Interviewer: The target is bacterial 6-carboxy-5,6,7,8-tetrahydropterin synthase, with this sequence: MYELRVRAWFSAAHNLRQYRGKCEALHGHNYRVEVAVRGKELGAGGMLMDFGDLKAILRDILGNFDHRYLNEVPPFDVQEPSCENIARWISEEVQKRLPPGLKVFEVTVWESEDTASSFLAEP

The starting nanobody, numbered sequentially along its chain, is: QVQLVESGGGSVQAGGSLRLSCAASGSSISDYYNGWYRQAPGKQRELVAAIFTSGYAIYADFVKGRFTISRDNAKNTVYLQMNSLKPEDTAVYYCKATDYDETDYFGLYAYWGQGTQVTVSS

In silico complex, binder last:
Amino acid sequence: MYELRVRAWFSAAHNLRQYRGKCEALHGHNYRVEVAVRGKELGAGGMLMDFGDLKAILRDILGNFDHRYLNEVPPFDVQEPSCENIARWISEEVQKRLPPGLKVFEVTVWESEDTASSFLAEP
Amino acid sequence: QVQLVESGGGSVQAGGSLRLSCAASGSSISDYYNGWYRQAPGKQRELVAAIFTSGYAIYADFVKGRFTISRDNAKNTVYLQMNSLKPEDTAVYYCKATDYDETDYFGLYAYWGQGTQVTVSS
């Protein structure tokens, strides 16, 4: 079993609609995102897939949110734009774009240097 | 920085075919993740197809083998061949180029064309 990891970032603002607390008010973050992808079989060049391709997939997805107010950008115009929901959504979108035989294992979203949420795919 | 111009849209009857072109200038398309997206009235913009520098291509589930993305690096152009068109394919189609390289850390991640209308009548 092999694993690839890539990172990218985006900057966005949000607020949580159904939560009373620090995140209820509008505020911004520089989000860091890490995606872990797993597979059993190596392809061309002894790689699961090209790192550049995986990073481009991630950057394409994040580009829809970058410099935006997340509460106005689907799916977060309906769903709460929490780190947990962001991580799950990124995992689902990356999975749709992967070659056959590759699985997203984990997506981690840092909203600050000290705080992160991860979505862990079932084994 | 790359500039993208779509062409090839128009009206066609169901079952027909169209070939969309996305001509790039300012940079080589081979340096980018290239894709086609579409947006129908009242709906969200959605991925149709994308092609990587490696030549790997992905397609949305609704394509079901009807569309083919390709790239001609010599002409600096990305194509979307659309066959067996259905009325639900009616939308504005956008070309997108996404930067693989992080050398422009503070620049845009992606560049969009202005779109080309595709209308499929029953």

Designer: All structures and effects on binding here are a model's predictions, with nothing measured.

Interviewer: The first trial makes Y100M and D101Y in the binder's CDR3. What happens?

Designer: Predicted affinity falls. Binder Y100 lies against target G52, D53 and A56 and hydrogen-bonds to D53, while binder D101 only grazes target R59. Methionine cannot keep that bond, which may matter, but the variant has no reliable pose to confirm it. The starting design remains the reference, the one each trial builds on.

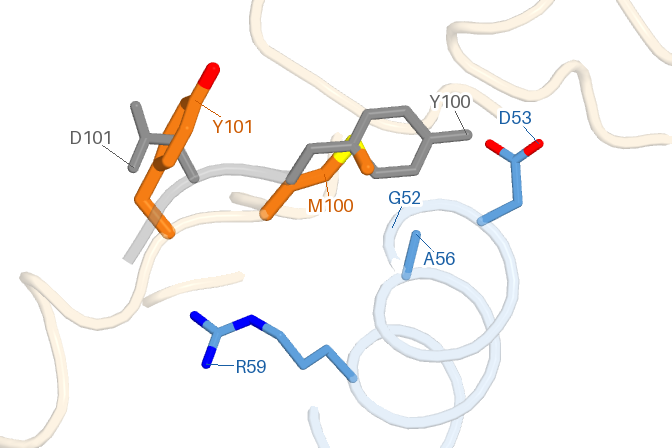
Y100M and D101Y near target G52, D53, A56 and R59, with old side chains gray, new ones orange and target residues blue. Here and below, any dashes link polar atoms that lie close in one sampled model; only those that persist from model to model count as bonds in the text.

Interviewer: What about F52W with Y56L, in CDR2?

Designer: The calculation disfavors the pair. Binder F52 rests on target D53 and I57, and binder Y56 on target P99. Enlarging one ring and removing the other may spoil that fit, though the new side chains cannot be placed with confidence.

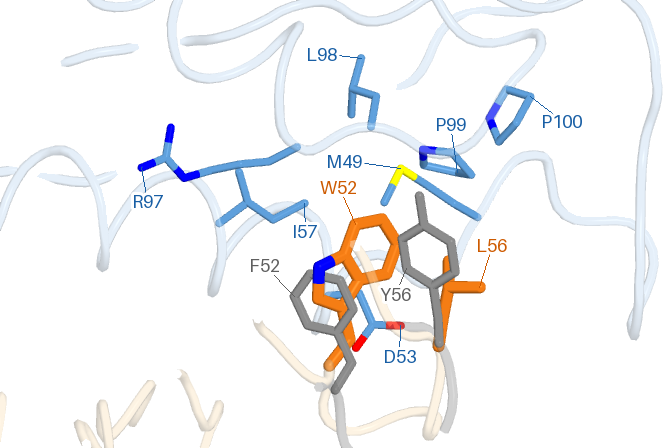
F52W and Y56L beside target D53, I57 and P99.

Interviewer: And S54Y alone, in the same loop?

Designer: It lowers predicted affinity. The small serine hydrogen-bonds to target D53. The variant's pose is uncertain, but tyrosine plausibly holds its hydroxyl too far out to do the same.

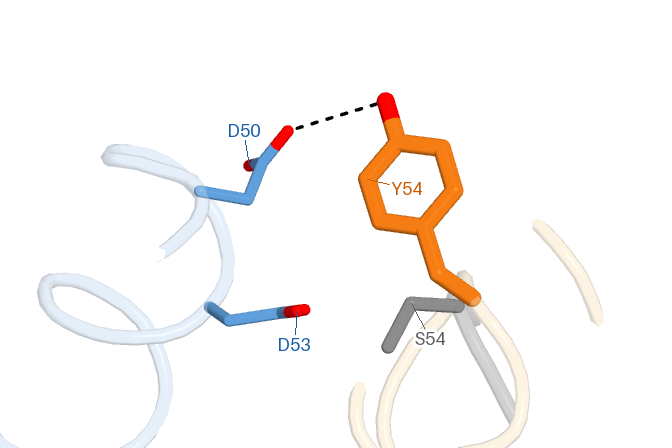
S54Y near target D50 and D53.

Interviewer: How do F52N and I58E fare, both in CDR2?

Designer: Predicted affinity falls sharply. The swaps replace the ring against target D53 and I57 and the hydrophobic side chain against target R97. No dependable pose emerges, so I can only infer that polar groups substitute poorly for this packing, even with an arginine nearby to attract glutamate.

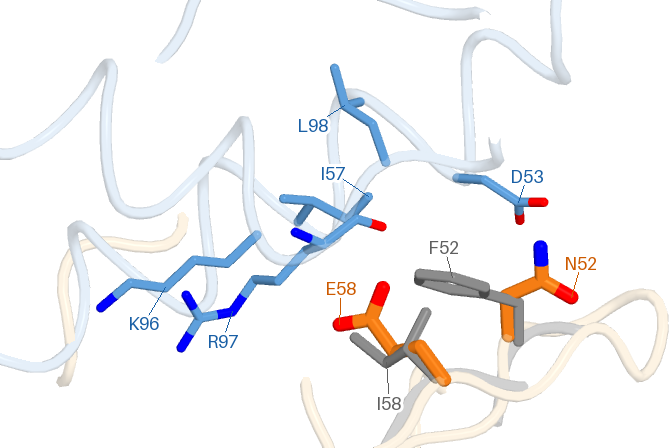
F52N and I58E laid onto the earlier pose, near target D53, I57 and R97.

Interviewer: What does I58Y do by itself?

Designer: Predicted affinity rises, and this becomes the reference. Isoleucine touches target R97, whereas tyrosine spans target K96 and R97, probably because a broad ring suits their long carbon stems. Elsewhere, binder T53 gains a hydrogen bond to target D53 as binder Y100 loses its own, and binder E102 loses its salt bridge to target K55.

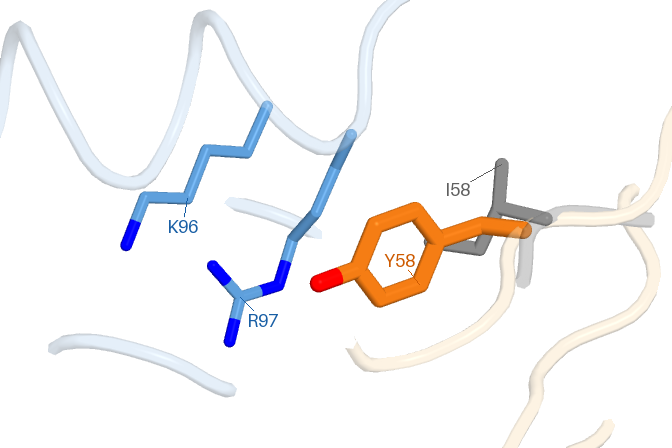
I58Y beside target K96 and R97.

Interviewer: Next come Y33H in CDR1 and Y56R in CDR2.

Designer: They are strongly disfavored by the calculation. Binder Y33 covers target D53, A56 and I57 on a helix, and binder Y56 meets the target's L98, P99 and P100 loop. These largely nonpolar surfaces may prefer tyrosine, but the variant's pose is unresolved and neither swap can be singled out.

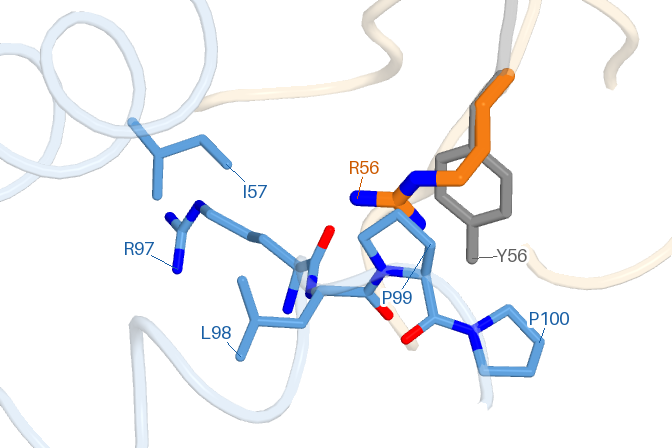
Y56R overlaid on the earlier pose, near target L98, P99 and P100.

Interviewer: And F52K, in CDR2?

Designer: Predicted affinity drops steeply. In the reference, binder F52 sits among target M49, D53, I57 and P99. Lysine gets no trustworthy placement, and burying its charge in this mostly hydrophobic patch is likely costly.

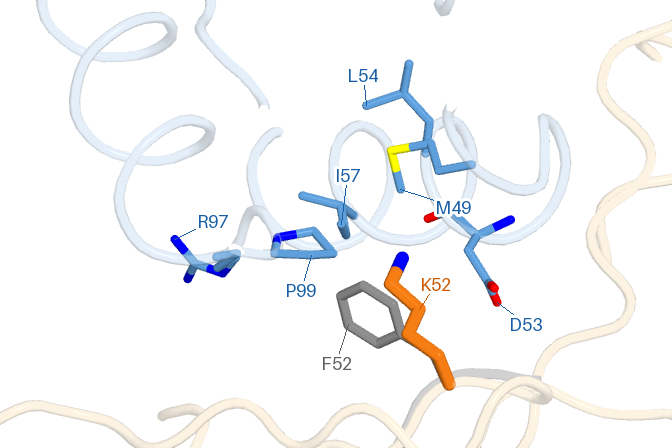
F52K laid onto the earlier pose, among target M49, D53, I57 and P99.

Interviewer: What comes of Y100P and A110T in CDR3?

Designer: The pair is disfavored by the calculation. Binder Y100 touches target G52 and K55, while proline meets A56 instead. Threonine reaches target G63, where alanine has no stable contact. The binder also shifts, gaining some contacts but losing packing of its Y37 on target D60 and its F52 on target P99. Those losses may outweigh the gains.

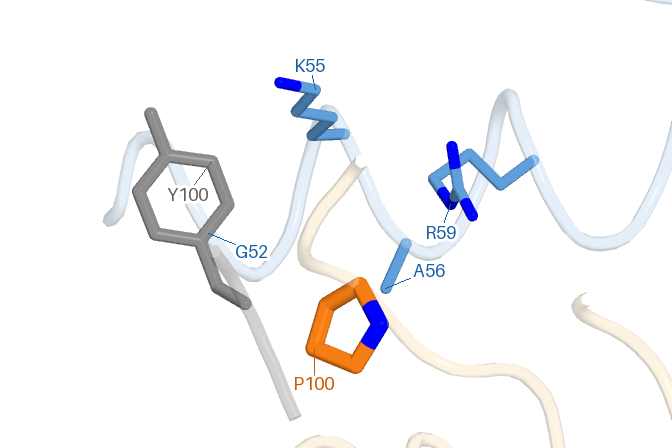
Y100P near target G52, K55, A56 and R59.

Interviewer: Then Y58W in CDR2, with T98P in CDR3?

Designer: The calculation favors them, and both enter the reference. Tryptophan keeps the packing against target K96 and R97 and adds a hydrogen bond to that lysine's backbone, which its ring NH can donate. Proline touches target A56 just as threonine does. Binder L47 now meets target R97, and binder E102 regains its salt bridge. The contacts point toward tryptophan, but its effect is not isolated.

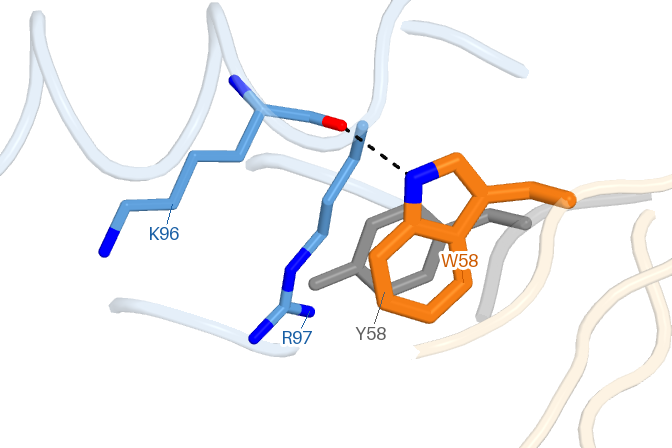
Y58W beside target K96 and R97.

Interviewer: How about D104Y and F106H, further along CDR3?

Designer: Predicted affinity is about level, so the reference stays. Binder D104 skims target R59 and binder F106 leans on target F10, and neither replacement holds a lasting contact. Binder L108 moves against target F10, R59 and D66, which may compensate.

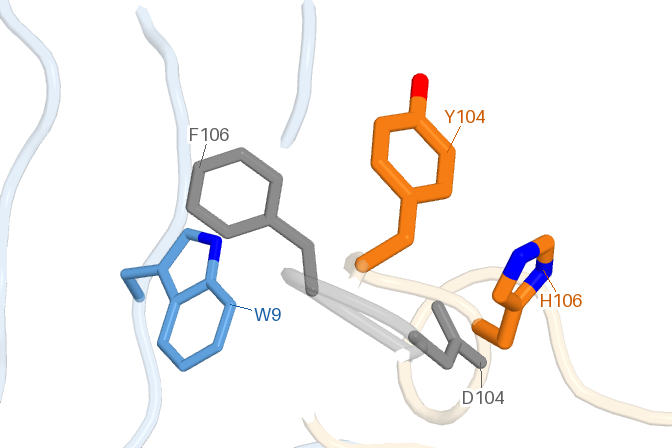
F106H and D104Y near target W9, with the old binder laid onto the new pose.

Interviewer: What follows from Y33A in CDR1 and T53R in CDR2?

Designer: A fall in predicted affinity. Alanine scarcely reaches the target helix that tyrosine covers. Arginine keeps threonine's backbone hydrogen bond to target D53, trading the side-chain bond for a salt bridge to target D50. Binder F52 also loses touch with target M49 and P99, so reduced packing is a plausible cause.

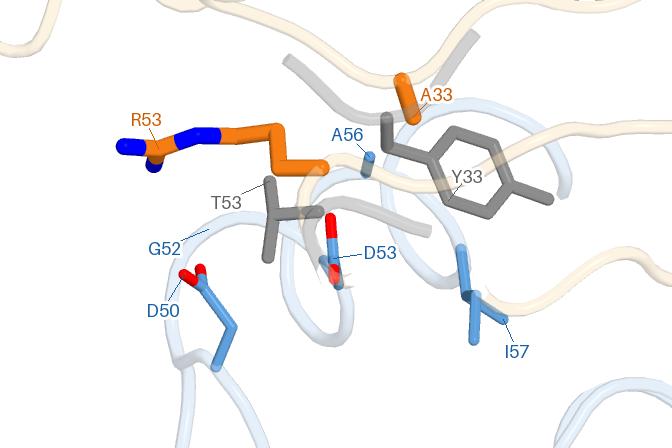
T53R and Y33A near target D50, D53, A56 and I57.

Interviewer: And Y33K, paired with Y105L in CDR3?

Designer: The calculation disfavors this heavily. Lysine retains the contacts with target D53 and I57 but not A56, while leucine, like the tyrosine it replaces, lies on target W9. Binder L47 parts from target R97, and binder E102 loses its salt bridge. These modest changes don't fully explain so large a fall.

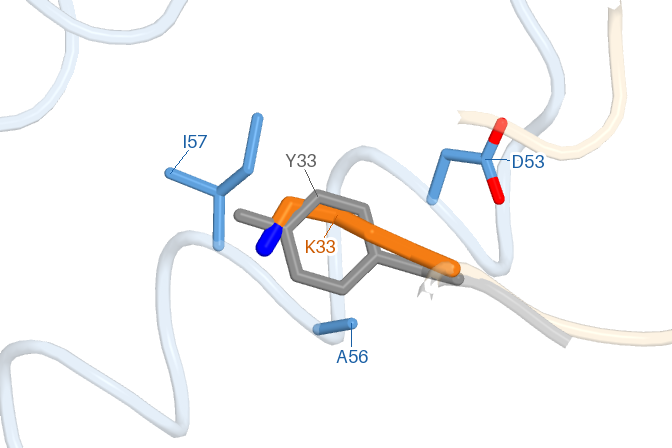
Y33K beside target D53, A56 and I57.

Interviewer: Y100P appears again, now with F106V in the same loop. What is the result?

Designer: Predicted affinity rises, and both swaps are carried forward. Proline gives up tyrosine's contacts with target G52. Where phenylalanine touches target F10, valine nestles among W9, F10, R59, L62, G63 and D66. The backbones of binder V106 and D104 both hydrogen-bond to that of target W9, and D104 takes over the salt bridge to target K55.

The smaller side chain may let the loop settle against the target's strand. Y100P is disfavored with its earlier partner, which hints that valine matters, though proline may help shape the loop.

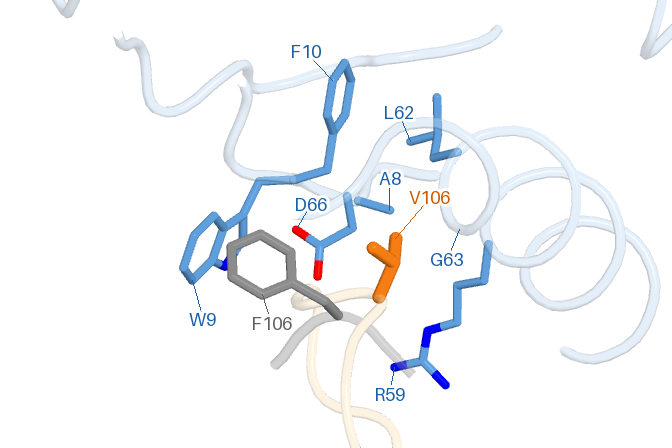
F106V among target W9, F10, R59, L62, G63 and D66.

Interviewer: What does D104Q do in that loop?

Designer: It leaves predicted affinity essentially unchanged and is not kept. Glutamine only brushes target W9, losing aspartate's backbone bond there and its salt bridge to target K55. Those contacts seem dispensable, perhaps because water competes for them.

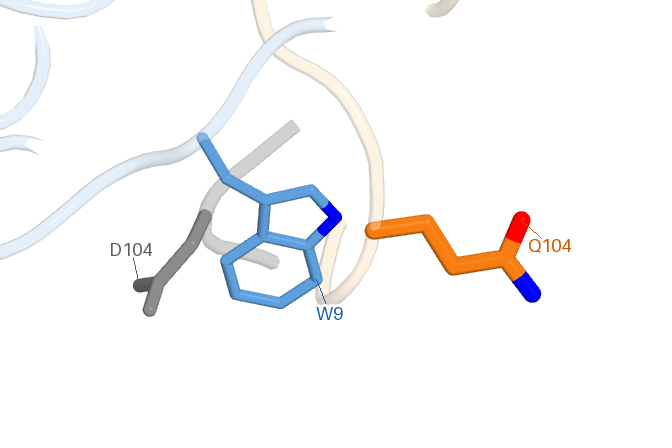
D104Q near target W9, with the old binder overlaid on the new pose.

Interviewer: And T53R in CDR2, with L108I in CDR3?

Designer: The calculation shows no real preference, so the reference holds. Arginine again exchanges threonine's side-chain bond to target D53 for a salt bridge to D50. Neither leucine nor isoleucine at binder 108 steadily touches the target. Since arginine looks tolerable here, Y33A is the likelier cause of their earlier joint fall.

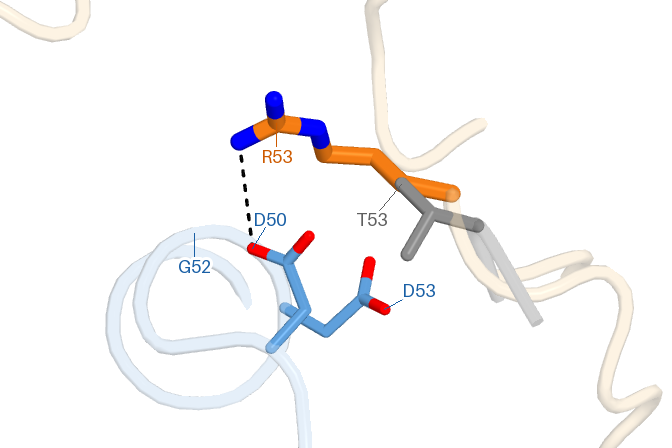
T53R beside target D50, G52 and D53.

Interviewer: What about Y33D alone, in CDR1?

Designer: Predicted affinity falls a long way. The ring over target D53, A56 and I57 is gone, and no convincing pose is found. Aspartate is short and may be repelled by target D53, but every replacement tried here belongs to a disfavored design, suggesting that tyrosine's packing is what counts.

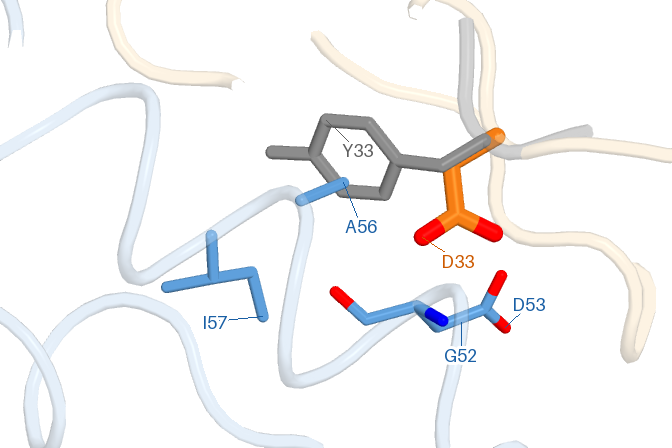
Y33D laid onto the earlier pose, near target D53, A56 and I57.

Interviewer: How do P98I and Y109G fare in CDR3?

Designer: They are favored by the calculation and join the reference. Neither old residue has a steady target contact at this stage. Isoleucine reaches target A56 and D60, while glycine lightly touches R59. The backbone of binder D99 gains a hydrogen bond to target R59, and binder D104 loses its salt bridge. Isoleucine may fill a gap while glycine frees the loop, but their shares cannot be separated.

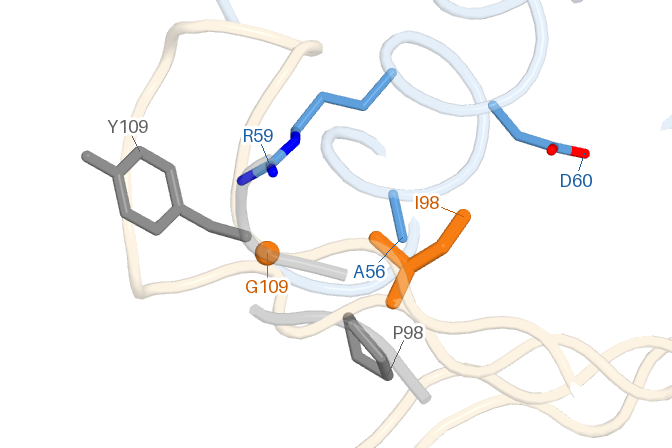
P98I and Y109G near target A56, R59 and D60.

Interviewer: Which design comes out best overall?

Designer: That one, with predicted affinity far above the start. Its net swaps are I58W, T98I, Y100P, F106V and Y109G, giving: QVQLVESGGGSVQAGGSLRLSCAASGSSISDYYNGWYRQAPGKQRELVAAIFTSGYAWYADFVKGRFTISRDNAKNTVYLQMNSLKPEDTAVYYCKAIDPDETDYVGLGAYWGQGTQVTVSS

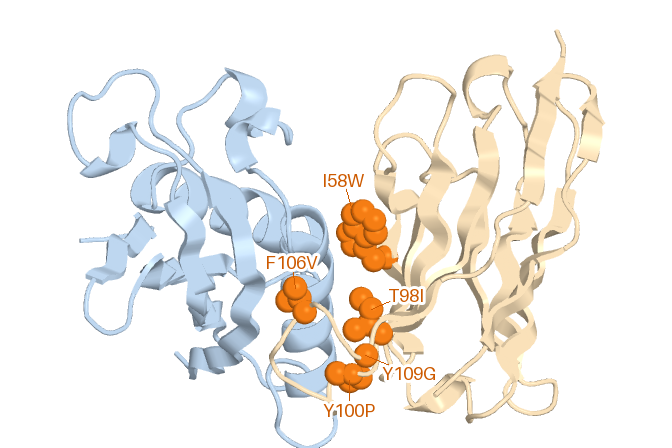
The final complex, with the target pale blue, the binder pale orange and side chains that differ from the start as orange spheres.

Interviewer: So what does this target want from a binder?

Designer: The predictions favor aromatic cover over the target's helix around I57 and the nearby P99 loop, supplied by binder Y33, F52 and Y56. They also favor a large ring at binder 58, against target K96 and R97. In CDR3 they lean toward branched hydrophobic residues, each tried only with a partner swap: binder I98 against target A56 and D60, and binder V106 beside target W9 and F10, with backbone bonding to that strand.

Polar contacts surround this packing. Binder Y37 and K96, never varied, engage target D60. Binder T53 and S54 bond to target D53, and binder Y105 to target D66 and H67. Binder positions 53 and 104 appear tolerant of change.

The predictions argue against charge or loss of the large ring at binder 33 and 52, against bulk at 54, and against counting on a salt bridge to repay lost packing.